The target is an Lrp/AsnC family transcriptional regulator from Pseudomonadota.

Target sequence: MEKLTNIDLKILEVLQREGDITNVRLAELVGLSPSPCLQRVRRLRQSGYISDVTAILNLKKIANYVTVYCQIRLSEQTMRQFSVFEAAIARIPEAVECGMTGGEYDYIVKFVVRDMEHFSELSTLMMEMDIGIKNISFNVEVKKVKNAFEMPLQALLAKKR

Starting minibinder sequence: MSELEKARKENKKVFKIFGELVELLKAGDYEKLKEKYEKNSISSDEIVVLYDKETKTLTAKMFKDKKELKKKQ

The predicted pose of the binder on its target:
Amino acid sequence: MEKLTNIDLKILEVLQREGDITNVRLAELVGLSPSPCLQRVRRLRQSGYISDVTAILNLKKIANYVTVYCQIRLSEQTMRQFSVFEAAIARIPEAVECGMTGGEYDYIVKFVVRDMEHFSELSTLMMEMDIGIKNISFNVEVKKVKNAFEMPLQALLAKKR
Amino acid sequence: MSELEKARKENKKVFKIFGELVELLKAGDYEKLKEKYEKNSISSDEIVVLYDKETKTLTAKMFKDKKELKKKQ
């Protein structure tokens, strides 16, 4: 199977910053003519290196909202309980990120809600659901310091000496 | 009013105060935040709100079991 080339990596770096870039412009940036650039992008998509293409919204201009970071502990640390909780969280649109972390808490979840009344209703409902939550610890995002969607490919692929 | 309705009403009061503390935190009005935190009942049987004055961190915790709140898990 073909491995990612340096040109492929440069294409991926550009695309994660400018997903709506024209093929002509992308080709210029990576040092290709338009036809070979287009073929490489198609192969990257077909091979699954590019999983999704979406818009990044300027949510601040669209709505008032509150971001809440939650750490959630389940009553049991079993595969069954994890599956029940994860299925439930997947159906909550306000839960925009969820990761299993281990340790004192089992999950970190990022919620985006209209206001604290909305979060109160949501968190109360979650505590009343039979999905195994033992406790929740949460903080409200006071300031968004960084909002980067770009993965650090160069750092992640750095060669050890 | 049933015990469940009383608990939900008390939880709503705690969440309302928490929201007001968050607005003070966003505004950087730490003196008013401290005063409001110290003067209000910021807990119920299921929720506690904690303000760390040194780090200026506002945290809320919810527990399914009332005894977990007292244990400070």

All structures and binding effects described here are predictions, not measurements.

Problem: Say we engineer p.Arg8Lys + p.Phe18Tyr + p.Phe63Leu into the binder. Gain, loss, or no real change in predicted binding?

Solution: Loss. In binder helix 1, Arg8 forms a salt bridge with target Glu128, whereas the shorter Lys8 only grazes target Thr124. Tyr18 keeps the packing on target Met116, Phe138 and Val140, and Leu63, in strand 2, still meets target Asn135. The missing bridge may matter, despite new contacts elsewhere on helix 1, but the mutations cannot be judged separately. The starting design remains the baseline.

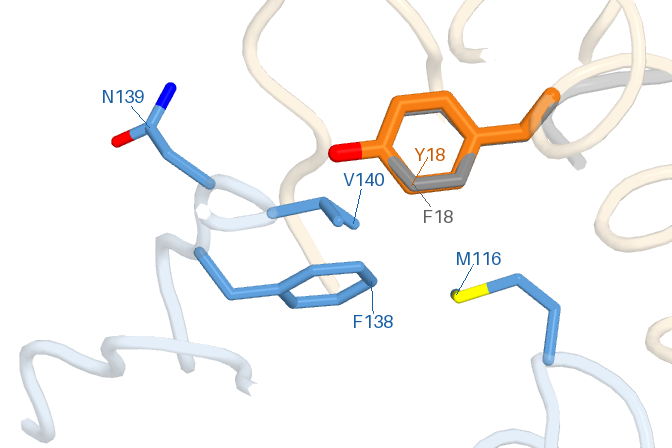
Close-up of p.Phe18Tyr, with the old side chain gray, the new one orange, and target Met116, Phe138, Asn139 and Val140 blue. Dashes in these pictures mark polar contacts in a single prediction; some don't hold up in repeat predictions, and the text doesn't count them.

Problem: Does p.Phe18Gln + p.Glu68Asp reduce predicted binding to the target?

Solution: Yes, it reduces it sharply, and the variant cannot be placed reliably. Binder Glu68, in helix 3, only skims target Lys134 in the baseline, so the likelier cause is replacing Phe18 with a polar amide against a hydrophobic patch.

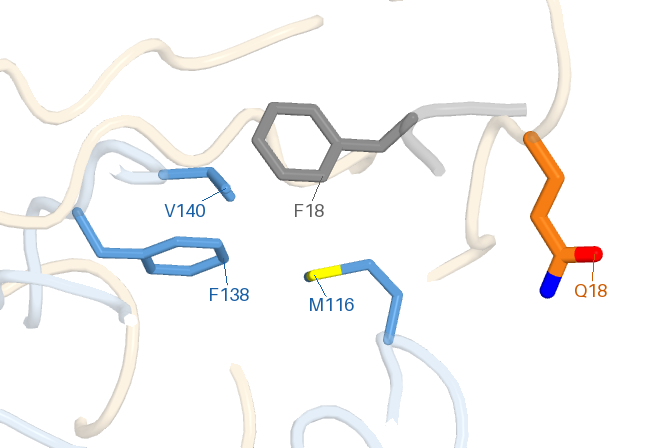
p.Phe18Gln overlaid on the baseline pose, with target Met116, Phe138 and Val140.

Problem: Is the p.Ala60Gly variant predicted to bind the target more strongly?

Solution: Yes, it appears to bind more strongly, and it becomes the baseline. Position 60, in binder strand 2, keeps its backbone hydrogen bond with target Phe138 but gives up the methyl group that packs there. Lost packing does not explain a gain; perhaps glycine lets the strand settle more comfortably beside the ring.

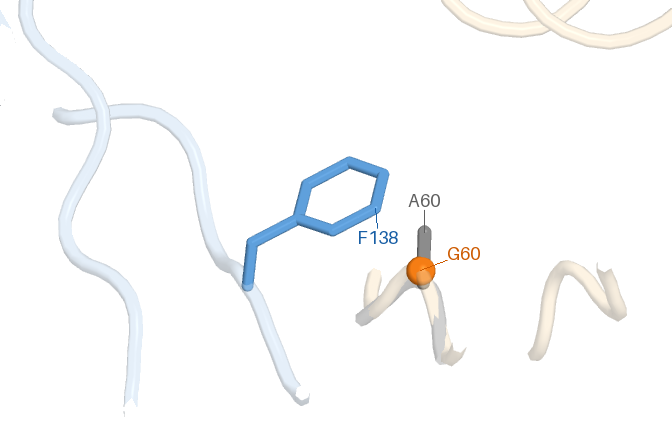
p.Ala60Gly beside target Phe138.

Problem: Does p.Arg8Ala + p.Lys12Arg + p.Lys61Leu make this binder stickier to the target?

Solution: No, it is predicted to be far less sticky, with no dependable pose. Ala8 cannot keep the salt bridge to target Glu128, although Arg12 retains the charge that pairs with target Glu117. In strand 2, a branched leucine replaces the flexible Lys61 lying against target Ser137. Any of these could contribute.

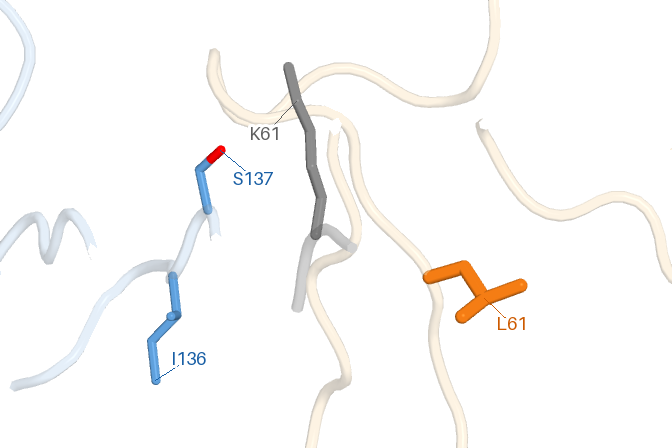
p.Lys61Leu overlaid on the baseline pose, with target Ile136 and Ser137.

Problem: Say we engineer p.Leu25Gln + p.Thr59Phe + p.Gly60Leu into the binder. Gain, loss, or no real change in predicted binding?

Solution: A large loss. Gln25, in helix 1, still touches target Val142, but is a polar partner for a greasy side chain. Phe59, in strand 2, lacks threonine's hydroxyl and loses the hydrogen bond to target Asn139. Leu60 keeps its backbone bond but adds bulk against target Phe138, where less seems preferable.

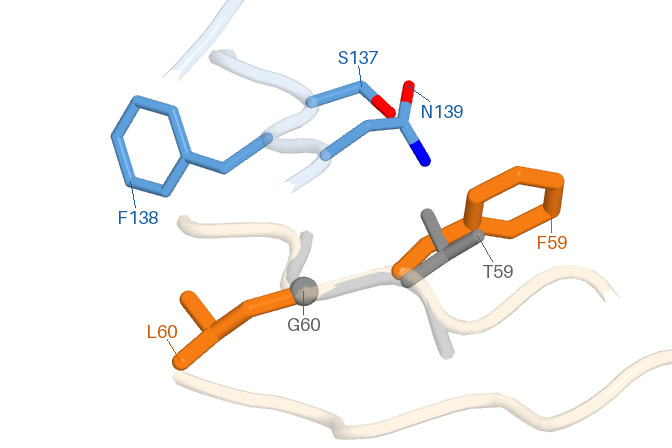
p.Gly60Leu + p.Thr59Phe with target Ser137, Phe138 and Asn139.

Problem: Does p.Leu58Arg + p.Lys64Met reduce predicted binding to the target?

Solution: Yes, greatly, and no convincing pose emerges. In the baseline, Leu58 of strand 2 hydrogen-bonds through its backbone to target Asn139, while the loop residue Lys64 packs against and hydrogen-bonds to target Met127 and Lys134. Methionine's side chain cannot donate a hydrogen bond to the Met127 backbone, which may loosen this anchor, though the new charge at binder position 58 could also hurt.

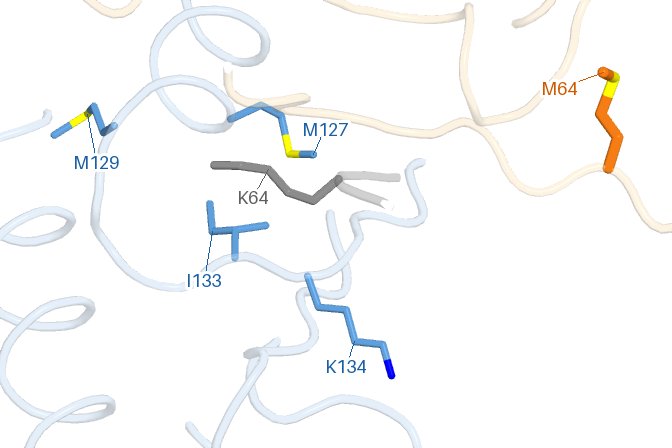
p.Lys64Met overlaid on the baseline pose, with target Met127, Met129, Ile133 and Lys134.

Problem: Is the p.Val22Phe + p.Gly60Met variant predicted to bind the target more strongly?

Solution: No, it appears to bind more weakly. Phe22, in helix 1, reaches past target Val140 to touch Glu141 and Val142 too, and Met60 adds packing on target Phe138. Yet binder Phe15 loses target Met116 and Phe119, suggesting that the extra bulk displaces the helix.

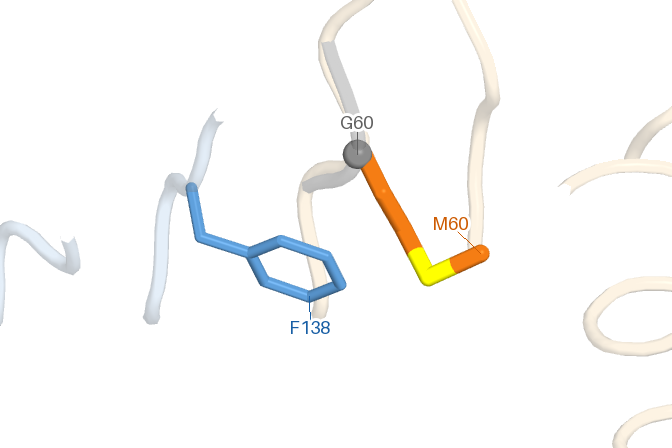
p.Gly60Met beside target Phe138.

Problem: Does p.Phe15His make this binder stickier to the target?

Solution: No, it is predicted to be less sticky. From helix 1, Phe15 rests against target Met116, Phe119, Ser120 and Phe138, while His15 keeps only the last two. A smaller, more polar ring probably fills this largely hydrophobic site less well.

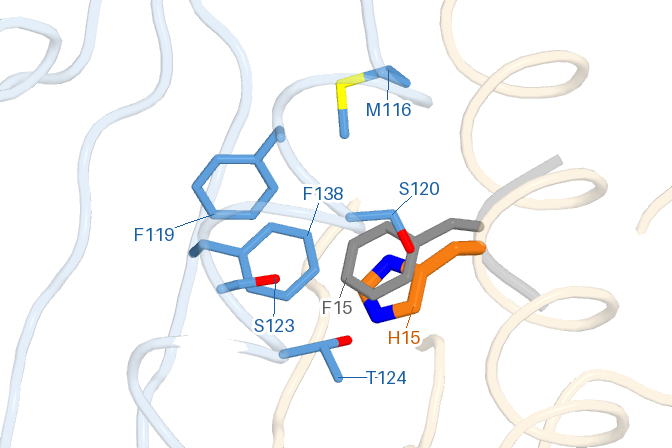
p.Phe15His with target Met116, Phe119, Ser120, Ser123, Thr124 and Phe138.

Problem: Say we engineer p.Lys12Gln + p.Gly19Ala into the binder. Gain, loss, or no real change in predicted binding?

Solution: No real change. Neutral Gln12 gives up the salt bridge to target Glu117, while Ala19, also in helix 1, turns a glancing contact with target Met116 into packing. The effects may cancel or both be small. Neither mutation is kept.

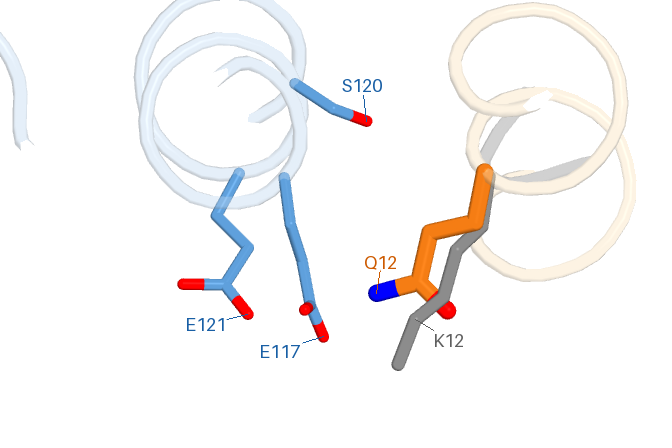
p.Lys12Gln with target Glu117, Ser120 and Glu121.

Problem: Does p.Ile17Leu reduce predicted binding to the target?

Solution: No, binding holds. Neither hydrophobic side chain makes a lasting target contact from this helix 1 position, and the baseline keeps Ile17.

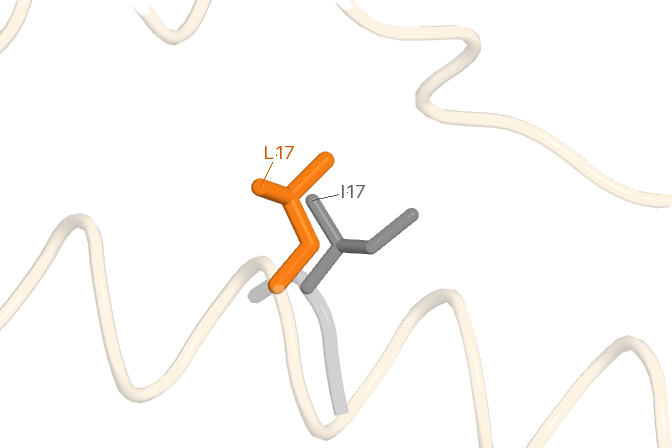
p.Ile17Leu, with no target residue near enough to draw.

Problem: Is the p.Phe15Gln + p.Thr59Tyr variant predicted to bind the target more strongly?

Solution: No, it appears to bind more weakly. Polar Gln15 loses target Phe119, Tyr59 loses the hydrogen bond to target Asn139, and binder Met62 slips off target Met127. A new salt bridge from binder Lys12 to target Glu121 apparently cannot compensate.

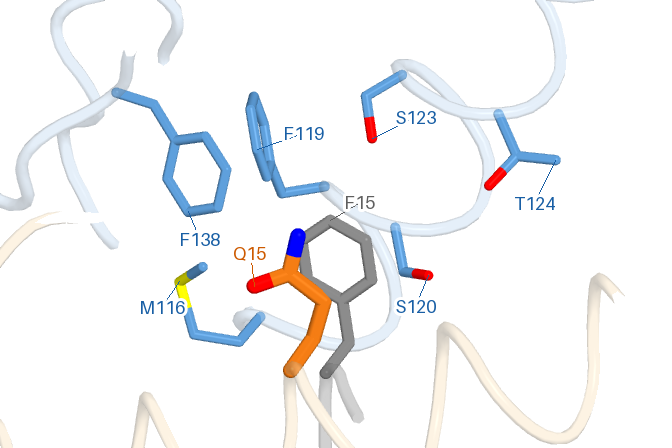
p.Phe15Gln with target Met116, Phe119, Ser120, Ser123, Thr124 and Phe138.

Problem: Does p.Leu4Tyr + p.Lys12Met make this binder stickier to the target?

Solution: Yes, it is predicted to be stickier, and both mutations join the baseline. In helix 1, Leu4 packs only on target Glu128, whereas the larger Tyr4 also covers target Thr124 and Leu125. Met12 trades a salt bridge for packing across target Glu117, Ser120 and Glu121. Binder Arg8 switches its bridge from target Glu128 to Glu121, and binder Lys16 now meets target Glu117. Broader coverage of the target helix plausibly helps, though neither mutation is tested alone.

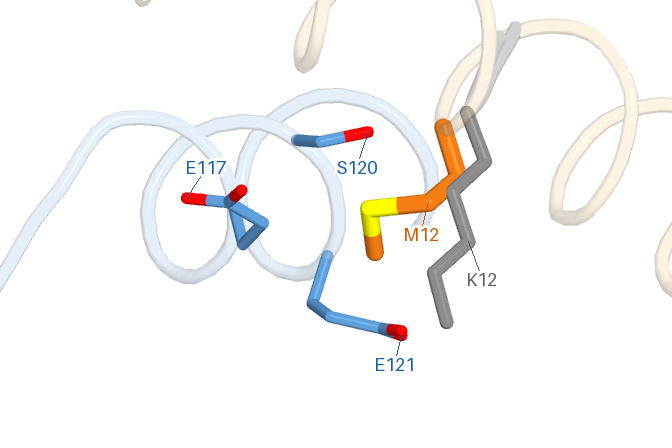
p.Lys12Met with target Glu117, Ser120 and Glu121.

Problem: Say we engineer p.Lys70Glu into the binder. Gain, loss, or no real change in predicted binding?

Solution: No real change. This helix 3 position has no persistent target contact with either charge, which probably explains the indifference. The baseline keeps Lys70.

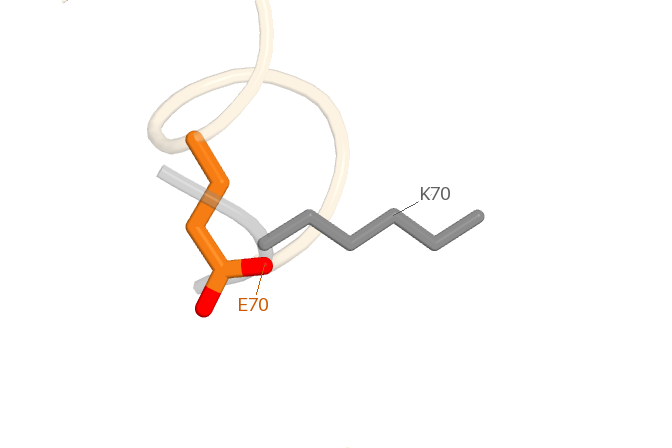
p.Lys70Glu, with no target residue near enough to draw.

Problem: Does p.Thr59Tyr + p.Gly60Met reduce predicted binding to the target?

Solution: Yes, it reduces it greatly. Tyr59 forfeits the hydrogen bond to target Asn139, Met60 presses on target Phe138, and binder Met62 loses target Ile136. The backbone bond at position 60 survives, but two bulky neighbours may distort the pairing of the strands.

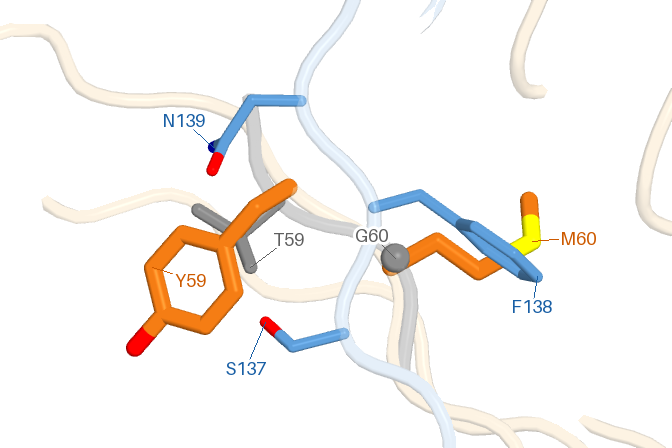
p.Gly60Met + p.Thr59Tyr with target Ser137, Phe138 and Asn139.

Problem: Is the p.Lys26Ala variant predicted to bind the target more strongly?

Solution: No, it appears comparable. Alanine touches target Val142 from helix 1 as lysine does, so length and charge seem dispensable here. The baseline keeps Lys26.

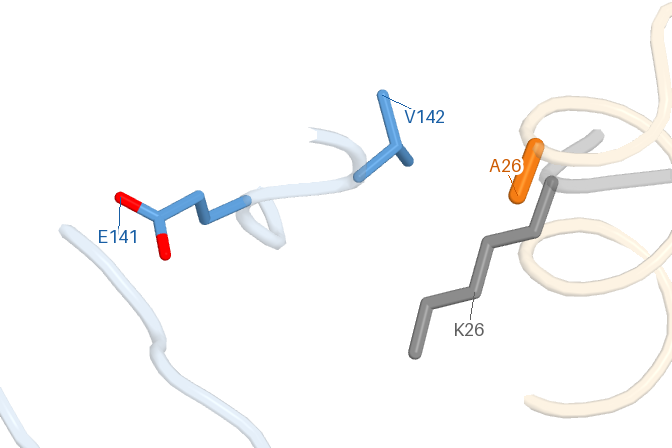
p.Lys26Ala with target Glu141 and Val142.

Problem: Does p.Met12Lys + p.Lys61Asn + p.Met62Gln make this binder stickier to the target?

Solution: No, it is predicted to be less sticky. Lys12 merely brushes the helix that Met12 covers, and the shorter Asn61 loses its packing on target Ser137. In strand 2, Gln62 gains a hydrogen bond to target Ser123 but stops packing on target Ile136 and Phe138. The combined loss of packing probably outweighs the new bond.

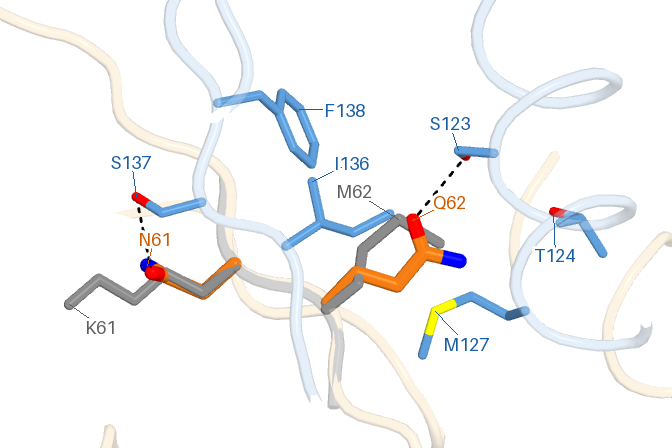
p.Met62Gln + p.Lys61Asn with target Ser123, Thr124, Met127, Ile136, Ser137 and Phe138.

Problem: Say we engineer p.Ala7Lys + p.Gly19Ala + p.Glu46Val into the binder. Gain, loss, or no real change in predicted binding?

Solution: Gain, and all three join the baseline. Lys7 reaches from helix 1 to form a salt bridge with target Glu128, where alanine only grazes target Thr124. Ala19 packs on target Met116, and Val46 removes a loop charge near the acidic target helix without making a stable contact itself. Binder Met62 shifts its packing from target Ile136 and Phe138 to Thr124. The new bridge is an attractive explanation, but nothing isolates it.

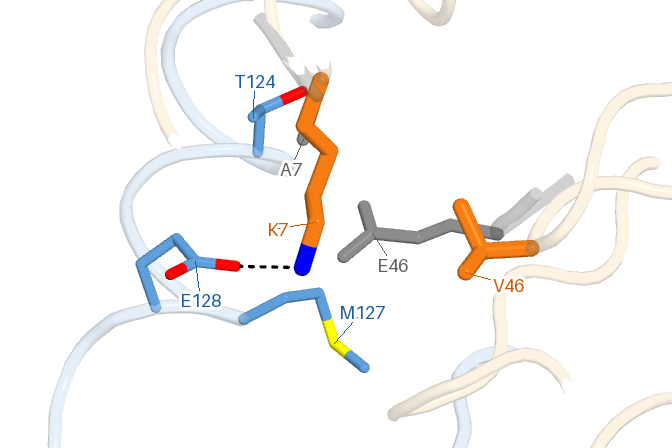
p.Ala7Lys + p.Glu46Val with target Thr124, Met127 and Glu128.

Problem: Does p.Ile17Leu + p.Tyr37Ala + p.Met62Leu reduce predicted binding to the target?

Solution: Yes, sharply. Leu62 keeps its backbone bond and exchanges packing on target Thr124 for Ile136, while binder Tyr4 loses target Leu125. These shifts hardly explain so large a drop, and p.Ile17Leu alone is neutral on an earlier baseline. Tyr37, in helix 2, makes no lasting target contact, but removing its ring might destabilize the binder's fold.

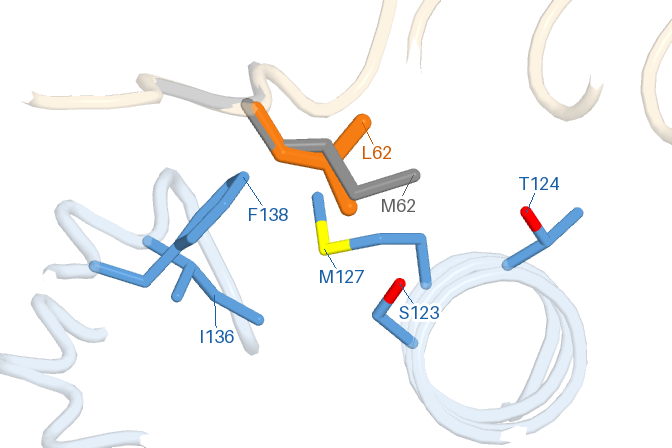
p.Met62Leu with target Ser123, Thr124, Met127, Ile136 and Phe138.

Problem: Is the p.Lys61Ile variant predicted to bind the target more strongly?

Solution: No, it appears to bind far more weakly, and its placement becomes uncertain. Binder Lys61 lies against target Ser137, a modest contact for such a large effect. Since leucine and asparagine here also occur in losing variants, the site may prefer a long, flexible, charged side chain.

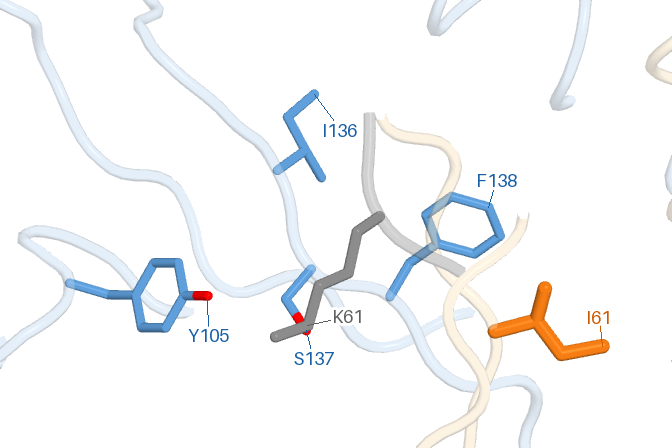
p.Lys61Ile overlaid on the baseline pose, with target Tyr105, Ile136, Ser137 and Phe138.

The best design carries p.Leu4Tyr + p.Ala7Lys + p.Lys12Met + p.Gly19Ala + p.Glu46Val + p.Ala60Gly. It is predicted to bind far better than the start, with a confidently modelled interface.

Final sequence: MSEYEKKRKENMKVFKIFAELVELLKAGDYEKLKEKYEKNSISSDVIVVLYDKETKTLTGKMFKDKKELKKKQ

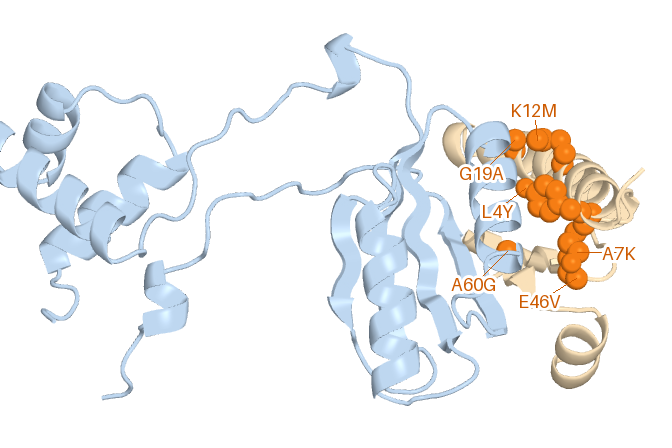
The final complex, with the target pale blue, the binder pale orange, and side chains that differ from the start as orange spheres.

The predictions favor a binder that grips this target with a helix and a strand. On the helix, they favor aromatic Phe15 and Phe18 against the hydrophobic patch of target Met116, Phe119, Phe138 and Val140, with binder Ala19, Val22 and Leu25 continuing the nonpolar face toward target Val142. Along the target's acidic helix, they favor broad packing from binder Tyr4 and Met12, with positive Lys7 and Arg8 facing target Glu128 and Glu121, although these preferences rest on combined mutations.

On the strand, they favor backbone pairing with target Ile136 and Phe138, supported by a small hydroxyl side chain at binder position 59, glycine at 60, lysine at 61 and methionine at 62, with Lys64 anchoring the following loop. Variants with polar residues at binder positions 15 or 18, bulk at 59 or 60, or replacements for Lys61, Met62, Lys64 or Tyr37 all fare worse, so such mutations are best avoided, bearing in mind that only p.Phe15His and p.Lys61Ile are tested alone.